# Variants of a nanobody against an HTH marR-type domain-containing protein

The target is an HTH marR-type domain-containing protein.

Target sequence: MRPVVSWMTKSDDAILEFLAHHGIALPPTAIAFNVENVSRPTIDRRLPKLEEAGLVKRYEDPQGYTEITDRGRDYLAGELDADDLEDVGDE

Starting nanobody, numbered sequentially rather than by an antibody scheme: QWQLVESGGGLVQAGGSLRLSCTASGFSISGYQMAWYRQTAGNEREWVAFISPRGRLVYAKSVKGRFTISRDNAKNTVYLQMNSLKPEDTAVYYCATHDKYSERTLKFHWGQGTPVTVSS

Predicted structure:
Amino acid sequence: MRPVVSWMTKSDDAILEFLAHHGIALPPTAIAFNVENVSRPTIDRRLPKLEEAGLVKRYEDPQGYTEITDRGRDYLAGELDADDLEDVGDE
Amino acid sequence: QWQLVESGGGLVQAGGSLRLSCTASGFSISGYQMAWYRQTAGNEREWVAFISPRGRLVYAKSVKGRFTISRDNAKNTVYLQMNSLKPEDTAVYYCATHDKYSERTLKFHWGQGTPVTVSS
Repeated sequence: MRPVVSWMTKSDDAILEFLAHHGIALPPTAIAFNVENVSRPTIDRRLPKLEEAGLVKRYEDPQGYTEITDRGRDYLAGELDADDLEDVGDE
Repeated sequence: QWQLVESGGGLVQAGGSLRLSCTASGFSISGYQMAWYRQTAGNEREWVAFISPRGRLVYAKSVKGRFTISRDNAKNTVYLQMNSLKPEDTAVYYCATHDKYSERTLKFHWGQGTPVTVSS
């Protein structure tokens, strides 16, 4: 069961599930078009937060290409502790 | 050493179909994401379709339902079946792949492109 993390949204789950299913690096436009009910502005807002938590990796060249990390896969599988995601370096 | 060679482009009437091929040499495509991009004059290349090593597909909104990307790893070849073509599909079509060049950079390998013209 996935942890309940206070800053995460249902859009984050949908983005991560899409990226995990395809397992490749994708531009934000591909993510936005293929993740239902998540707008491009929401994609642009959420990807940096997911990267800061280590759940995705974003490329600088080509800019914005994004793939899920092993940590992101562990989150989806319920293998991360919510405290690890809430408390990334700040206690 | 890595080469991608596209073929199958040409002139076609609106509503028609074309099948593009992209044959790789110098590496096996089996482990790589493969893609088609296209470019019109004066514009940047835009992605059209991606196919993962495991055969999972992603399409641009403008082509979904009309184009099909596929791969044949035994022939080291990627295809783009283009149906219901429209004049706005006129472009040079490029096959592409990438590998990781650094932690933050993907290094793309491009073919030479194959021109497609769709007349009304």

All structures and binding outcomes here are predictions, with no affinity measurements behind them.

1. With the starting nanobody as the template, R104->S and L106->N in CDR3 give a large predicted loss. R104 forms a salt bridge with target E51, while L106 lies against target Y59, P62 and Y65. The variant cannot be placed reliably on the target. Removing a charge and a hydrophobic contact together probably loosens the loop, though their effects cannot be separated.

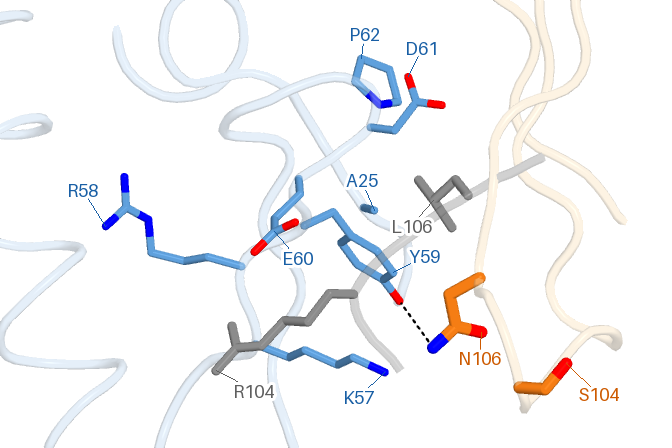
R104->S and L106->N near target Y59, E60, D61 and P62, with old side chains gray, new ones orange and target residues blue. Dashes in these pictures mark polar contacts in a single prediction; the text goes by what most predictions agree on, which may be fewer bonds.

2. With R104->F alone, the modelled interface deteriorates. The template's arginine sits among target E51, E60 and D61, pairing its backbone with those of the last two. No dependable binding mode emerges with phenylalanine, whose nonpolar ring is probably a poor match for this acidic patch.

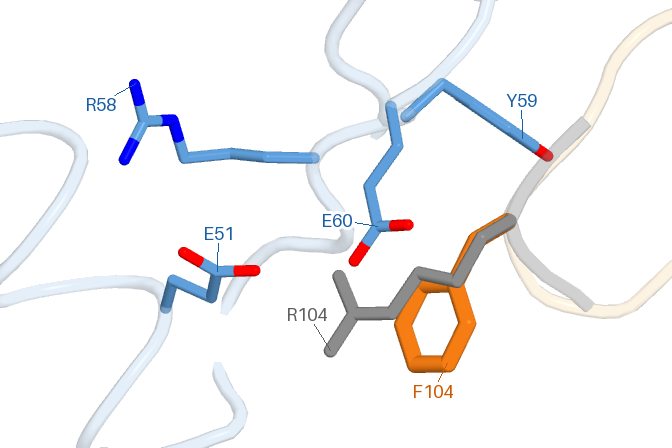
R104->F beside target E51, R58, Y59 and E60.

3. The CDR2 mutations F50->L and S52->G are computed to be strongly unfavorable. F50 rests on target L26, P27 and Y65, and S52 on target I24. Both replacements are smaller and may leave this hydrophobic surface poorly covered, but the variant's position is too uncertain to tell.

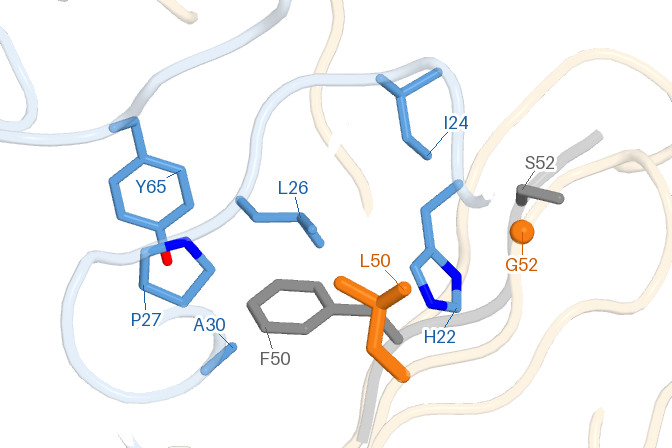
F50->L and S52->G with target I24, L26, P27 and Y65.

4. K100->R in CDR3 brings a predicted gain. Lysine forms a salt bridge with target E67 but also lies near the positive charge of target K57. Arginine keeps the bridge without that close approach, so reduced repulsion is a plausible explanation. This variant becomes the template.

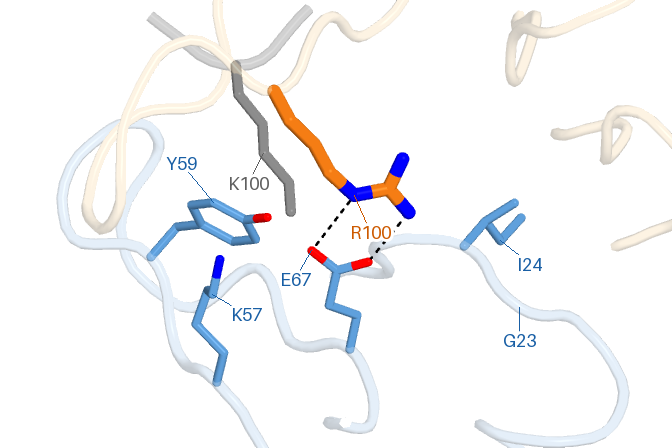
K100->R near target K57, Y59 and E67.

5. When Q33->Y in CDR1 accompanies P53->L in CDR2, the modelled interface deteriorates sharply. Q33 contacts target I24 and hydrogen-bonds to the backbone of target A25, whereas P53 only grazes target I24. The variant has no trustworthy placement. Two bulkier side chains may crowd this target loop, and tyrosine may be unable to reproduce the glutamine's bond.

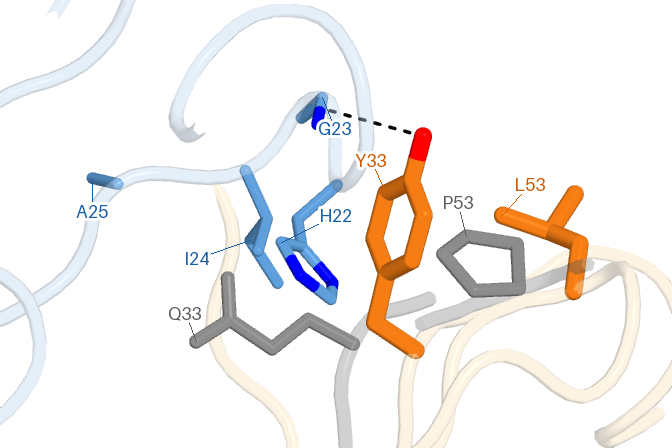
Q33->Y and P53->L along target H22, G23, I24 and A25.

6. Combining S102->Y and L106->Q in CDR3 produces a large predicted loss. S102 makes only glancing contact with target Y59, but L106 nestles among the rings of target Y59, P62 and Y65. The new contacts cannot be assigned with confidence. A polar amide at 106 is again a suspect, although the added tyrosine may contribute.

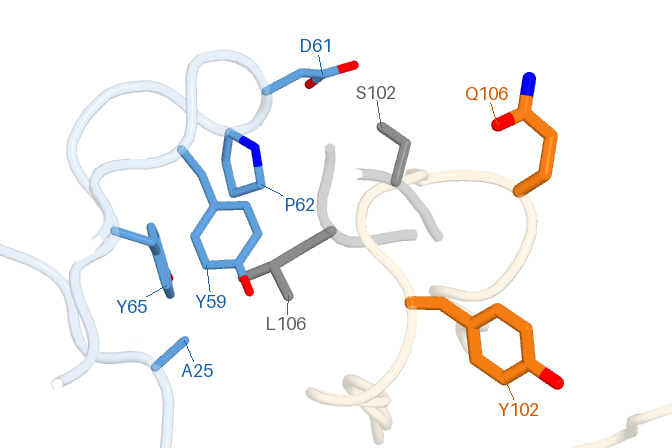
S102->Y and L106->Q laid onto the template's pose, near target Y59, P62 and Y65.

7. S52->G, on its own in CDR2, is computed to be strongly unfavorable. Serine fits against target I24, which glycine hardly reaches. The contact change is small for so large an effect, and glycine's backbone freedom may also unsettle the loop. This mutation could account for much of variant 3, leaving the cost of F50->L unknown.

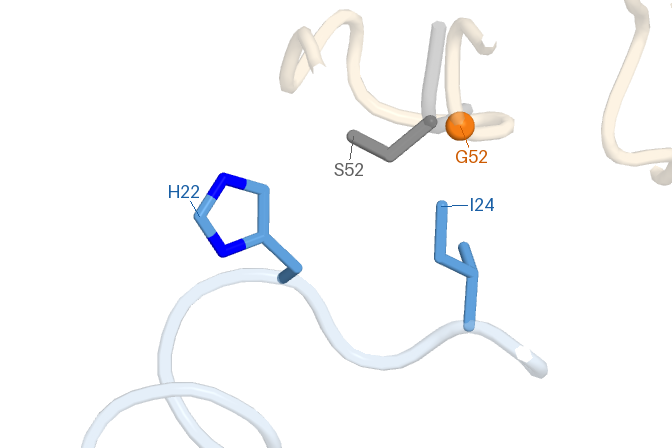
S52->G beside target H22 and I24.

8. With L57->V in CDR2 and F108->M in CDR3, the modelled interface improves. Position 57 keeps its backbone hydrogen bond to target H22. Phenylalanine at 108 touches target P62 and Y65; methionine retains only P62, and binder H98 now meets Y65. A slimmer side chain may let CDR3 settle differently, but neither mutation can be credited alone. Both enter the template.

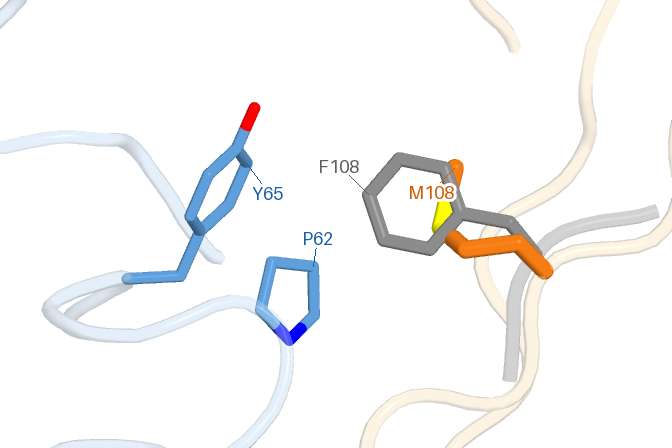
F108->M with target P62 and Y65.

9. F50->N in CDR2 together with T105->G in CDR3 leads to a large predicted loss. In the template, F50 covers target L26, P27 and Y65, and T105 leans on target D61. No convincing complex is obtained for the variant. Asparagine is probably a poor substitute on a hydrophobic patch, and glycine may make CDR3 too flexible.

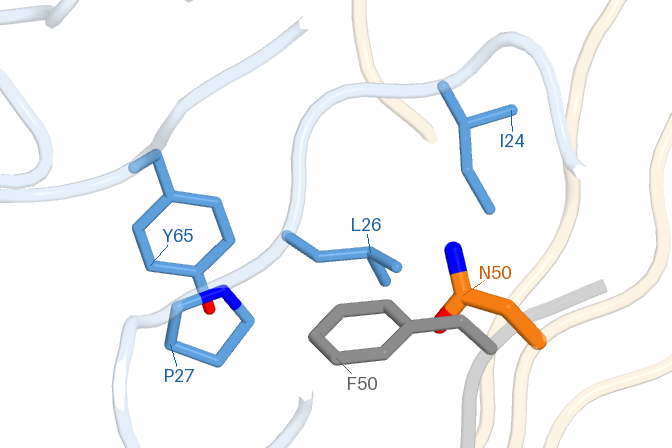
F50->N among target I24, L26, P27 and Y65.

10. The CDR3 pair D99->E and M108->L is computed to be favorable. Neither acidic residue at 99 makes a persistent target contact, and leucine at 108 touches target P62 as methionine does. The contacts therefore do not explain the result. Both mutations are carried forward in the template.

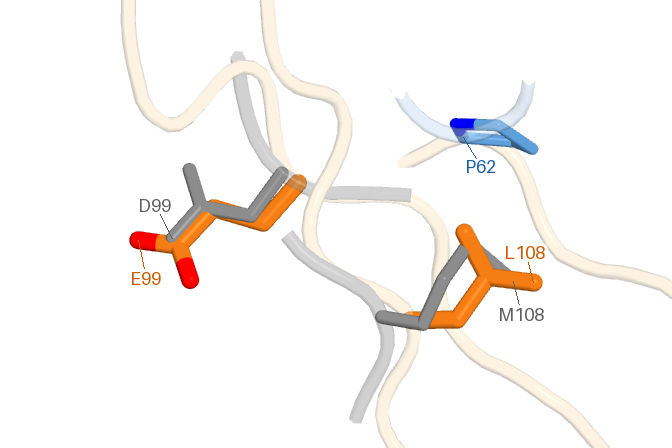
D99->E and M108->L, shown with target P62.

11. V57->T in CDR2 leaves the modelled interface about as good as before. The hydrogen bond to target H22 persists, as is reasonable for a bond made by the binder's backbone. Binder R56 gains a hydrogen bond to the backbone of target H21, and binder E103 a salt bridge with target K57, without net benefit. The template keeps valine.

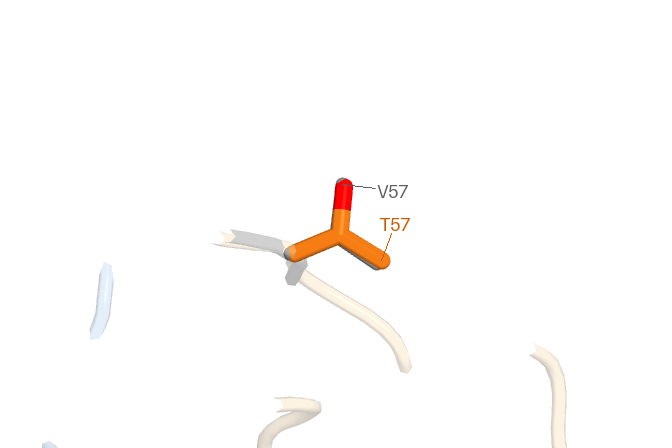
V57->T, with no target residue near enough to be drawn.

12. L106->K in CDR3 causes a large predicted loss. In the current template, leucine contacts target A25, Y59, P62 and Y65, and its backbone pairs with that of target D61. The lysine variant finds no well-defined position, probably because burying a charge here is costly. This single mutation supports the suspicion from variants 1 and 6 that position 106 needs a hydrophobic side chain.

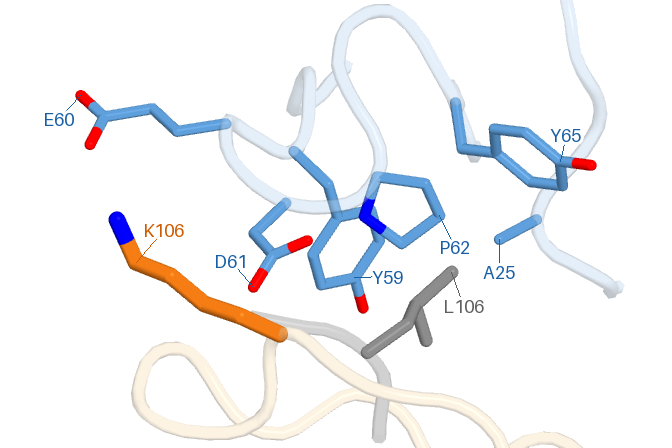
L106->K superimposed on the template's pose, among target A25, Y59, P62 and Y65.

13. Under S52->N in CDR2 and L108->F in CDR3, the modelled interface deteriorates greatly. Asparagine keeps the contact with target I24 and adds a hydrogen bond to the backbone of target H22, while phenylalanine regains target Y65. However, binder R56 stops packing against target H22, binder V57 loses its bond to that residue, and binder F50 parts from target Y65. The new contacts appear to displace more useful ones.

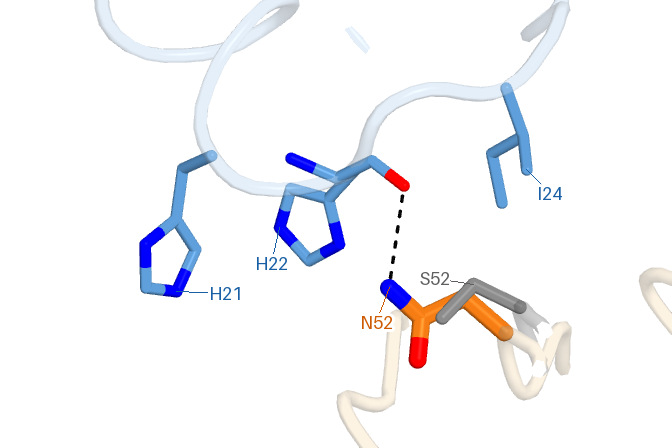
S52->N near target H21, H22 and I24.

14. R100->Y in CDR3 is computed to be highly unfavorable. The template's arginine forms a salt bridge with target E67 and a hydrogen bond to the backbone of target G23. How the variant would sit is unclear, but tyrosine cannot supply the positive charge shared by lysine and arginine, which probably matters here.

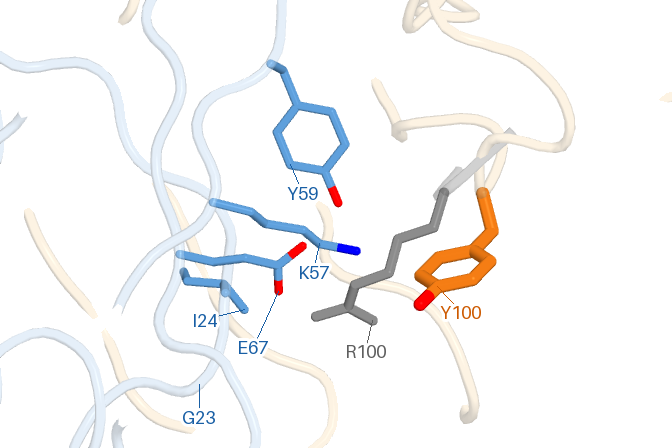
R100->Y overlaid on the template's pose, near target G23, K57, Y59 and E67.

15. S52->N by itself gives a predicted loss. Asparagine again bonds to the backbone of target H22, and binder V57 again loses its bond to that residue. Binder R100 and L106 also let go of target G23 and A25, respectively. Together with the glycine result, this suggests that serine's size fits the site. The loss is milder than in variant 13, implying that L108->F adds a penalty there.

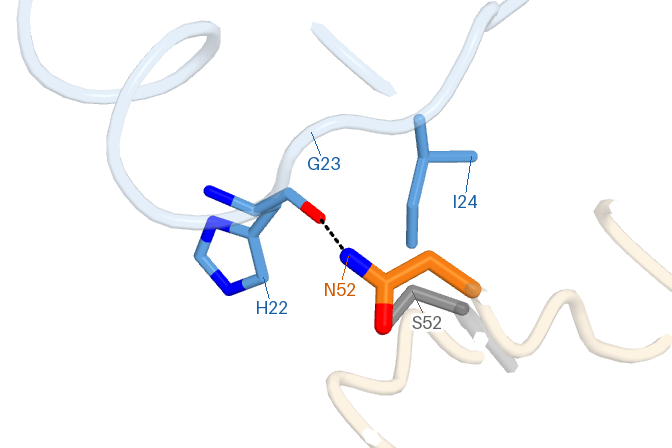
S52->N beside target H22, G23 and I24.

16. R104->H with T105->K in CDR3 is computed to be roughly neutral. Histidine gives up the salt bridge to target E51 but preserves the backbone pairing with target E60 and D61, and lysine maintains the contact with D61. That salt bridge thus seems dispensable in this combination, perhaps because histidine is polar and lysine restores a positive charge nearby. The template is unchanged.

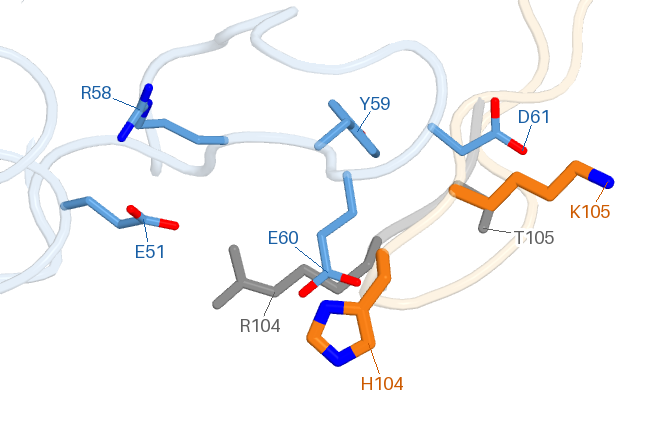
R104->H and T105->K with target E51, E60 and D61.

17. With S52->N and P53->V in CDR2, the modelled interface deteriorates. Asparagine bonds to the backbones of target H22 and G23, while valine lacks proline's faint contact with target I24. Binder R56 and H98 no longer rest on target H21 and Y65, respectively. The bond from binder V57 to target H22 disappears, as in every N52 variant, suggesting that asparagine shifts the loop.

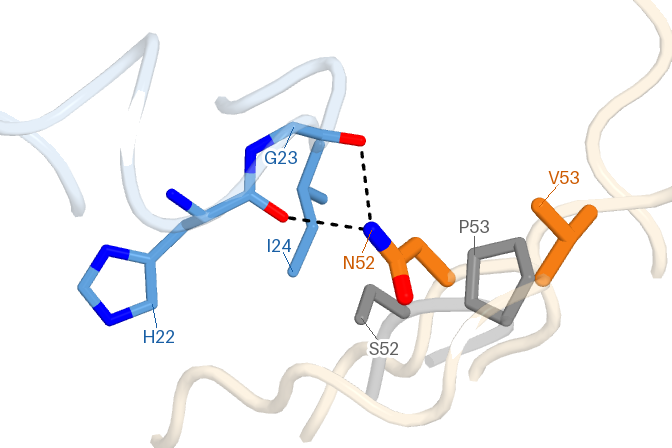
S52->N and P53->V near target H22, G23 and I24.

The best design is variant 10, which carries L57->V, D99->E, K100->R and F108->L relative to the starting nanobody. It shows a large predicted gain over the start, and its interface is modelled with confidence.

Final sequence: QWQLVESGGGLVQAGGSLRLSCTASGFSISGYQMAWYRQTAGNEREWVAFISPRGRVVYAKSVKGRFTISRDNAKNTVYLQMNSLKPEDTAVYYCATHERYSERTLKLHWGQGTPVTVSS

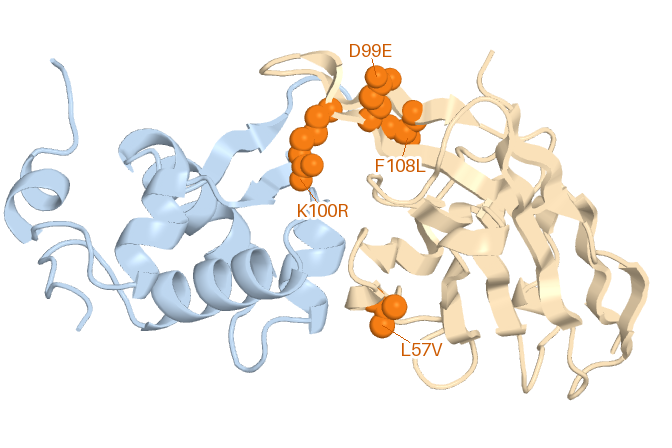
The whole final complex, with the target pale blue, the binder pale orange and the side chains that differ from the start as orange spheres.

The predictions favor a binder that covers two target loops, G23 to P27 and E60 to P62, along with the neighboring tyrosines. In CDR3, this means hydrophobic leucine at 106 and a positive charge at 100, preferably arginine, facing target E67. Binder position 104 appears to need a polar or basic residue that preserves backbone pairing with target E60 and D61. At binder position 108, leucine seems preferable to phenylalanine, although it is only ever changed alongside another residue.

In CDR2, the predictions favor small serine at 52 against target I24, while position 57 bonds through its backbone and accepts valine or threonine. Aromatic F50 and hydrogen-bonding Q33 in the binder look worth keeping, on evidence from paired mutations only. Framework residues Y37, W47, K61 and K64 also contact the target but are untested. The changes to avoid, according to the predictions, are polar or charged residues at 106, glycine or asparagine at 52, tyrosine at 100 and phenylalanine at 104.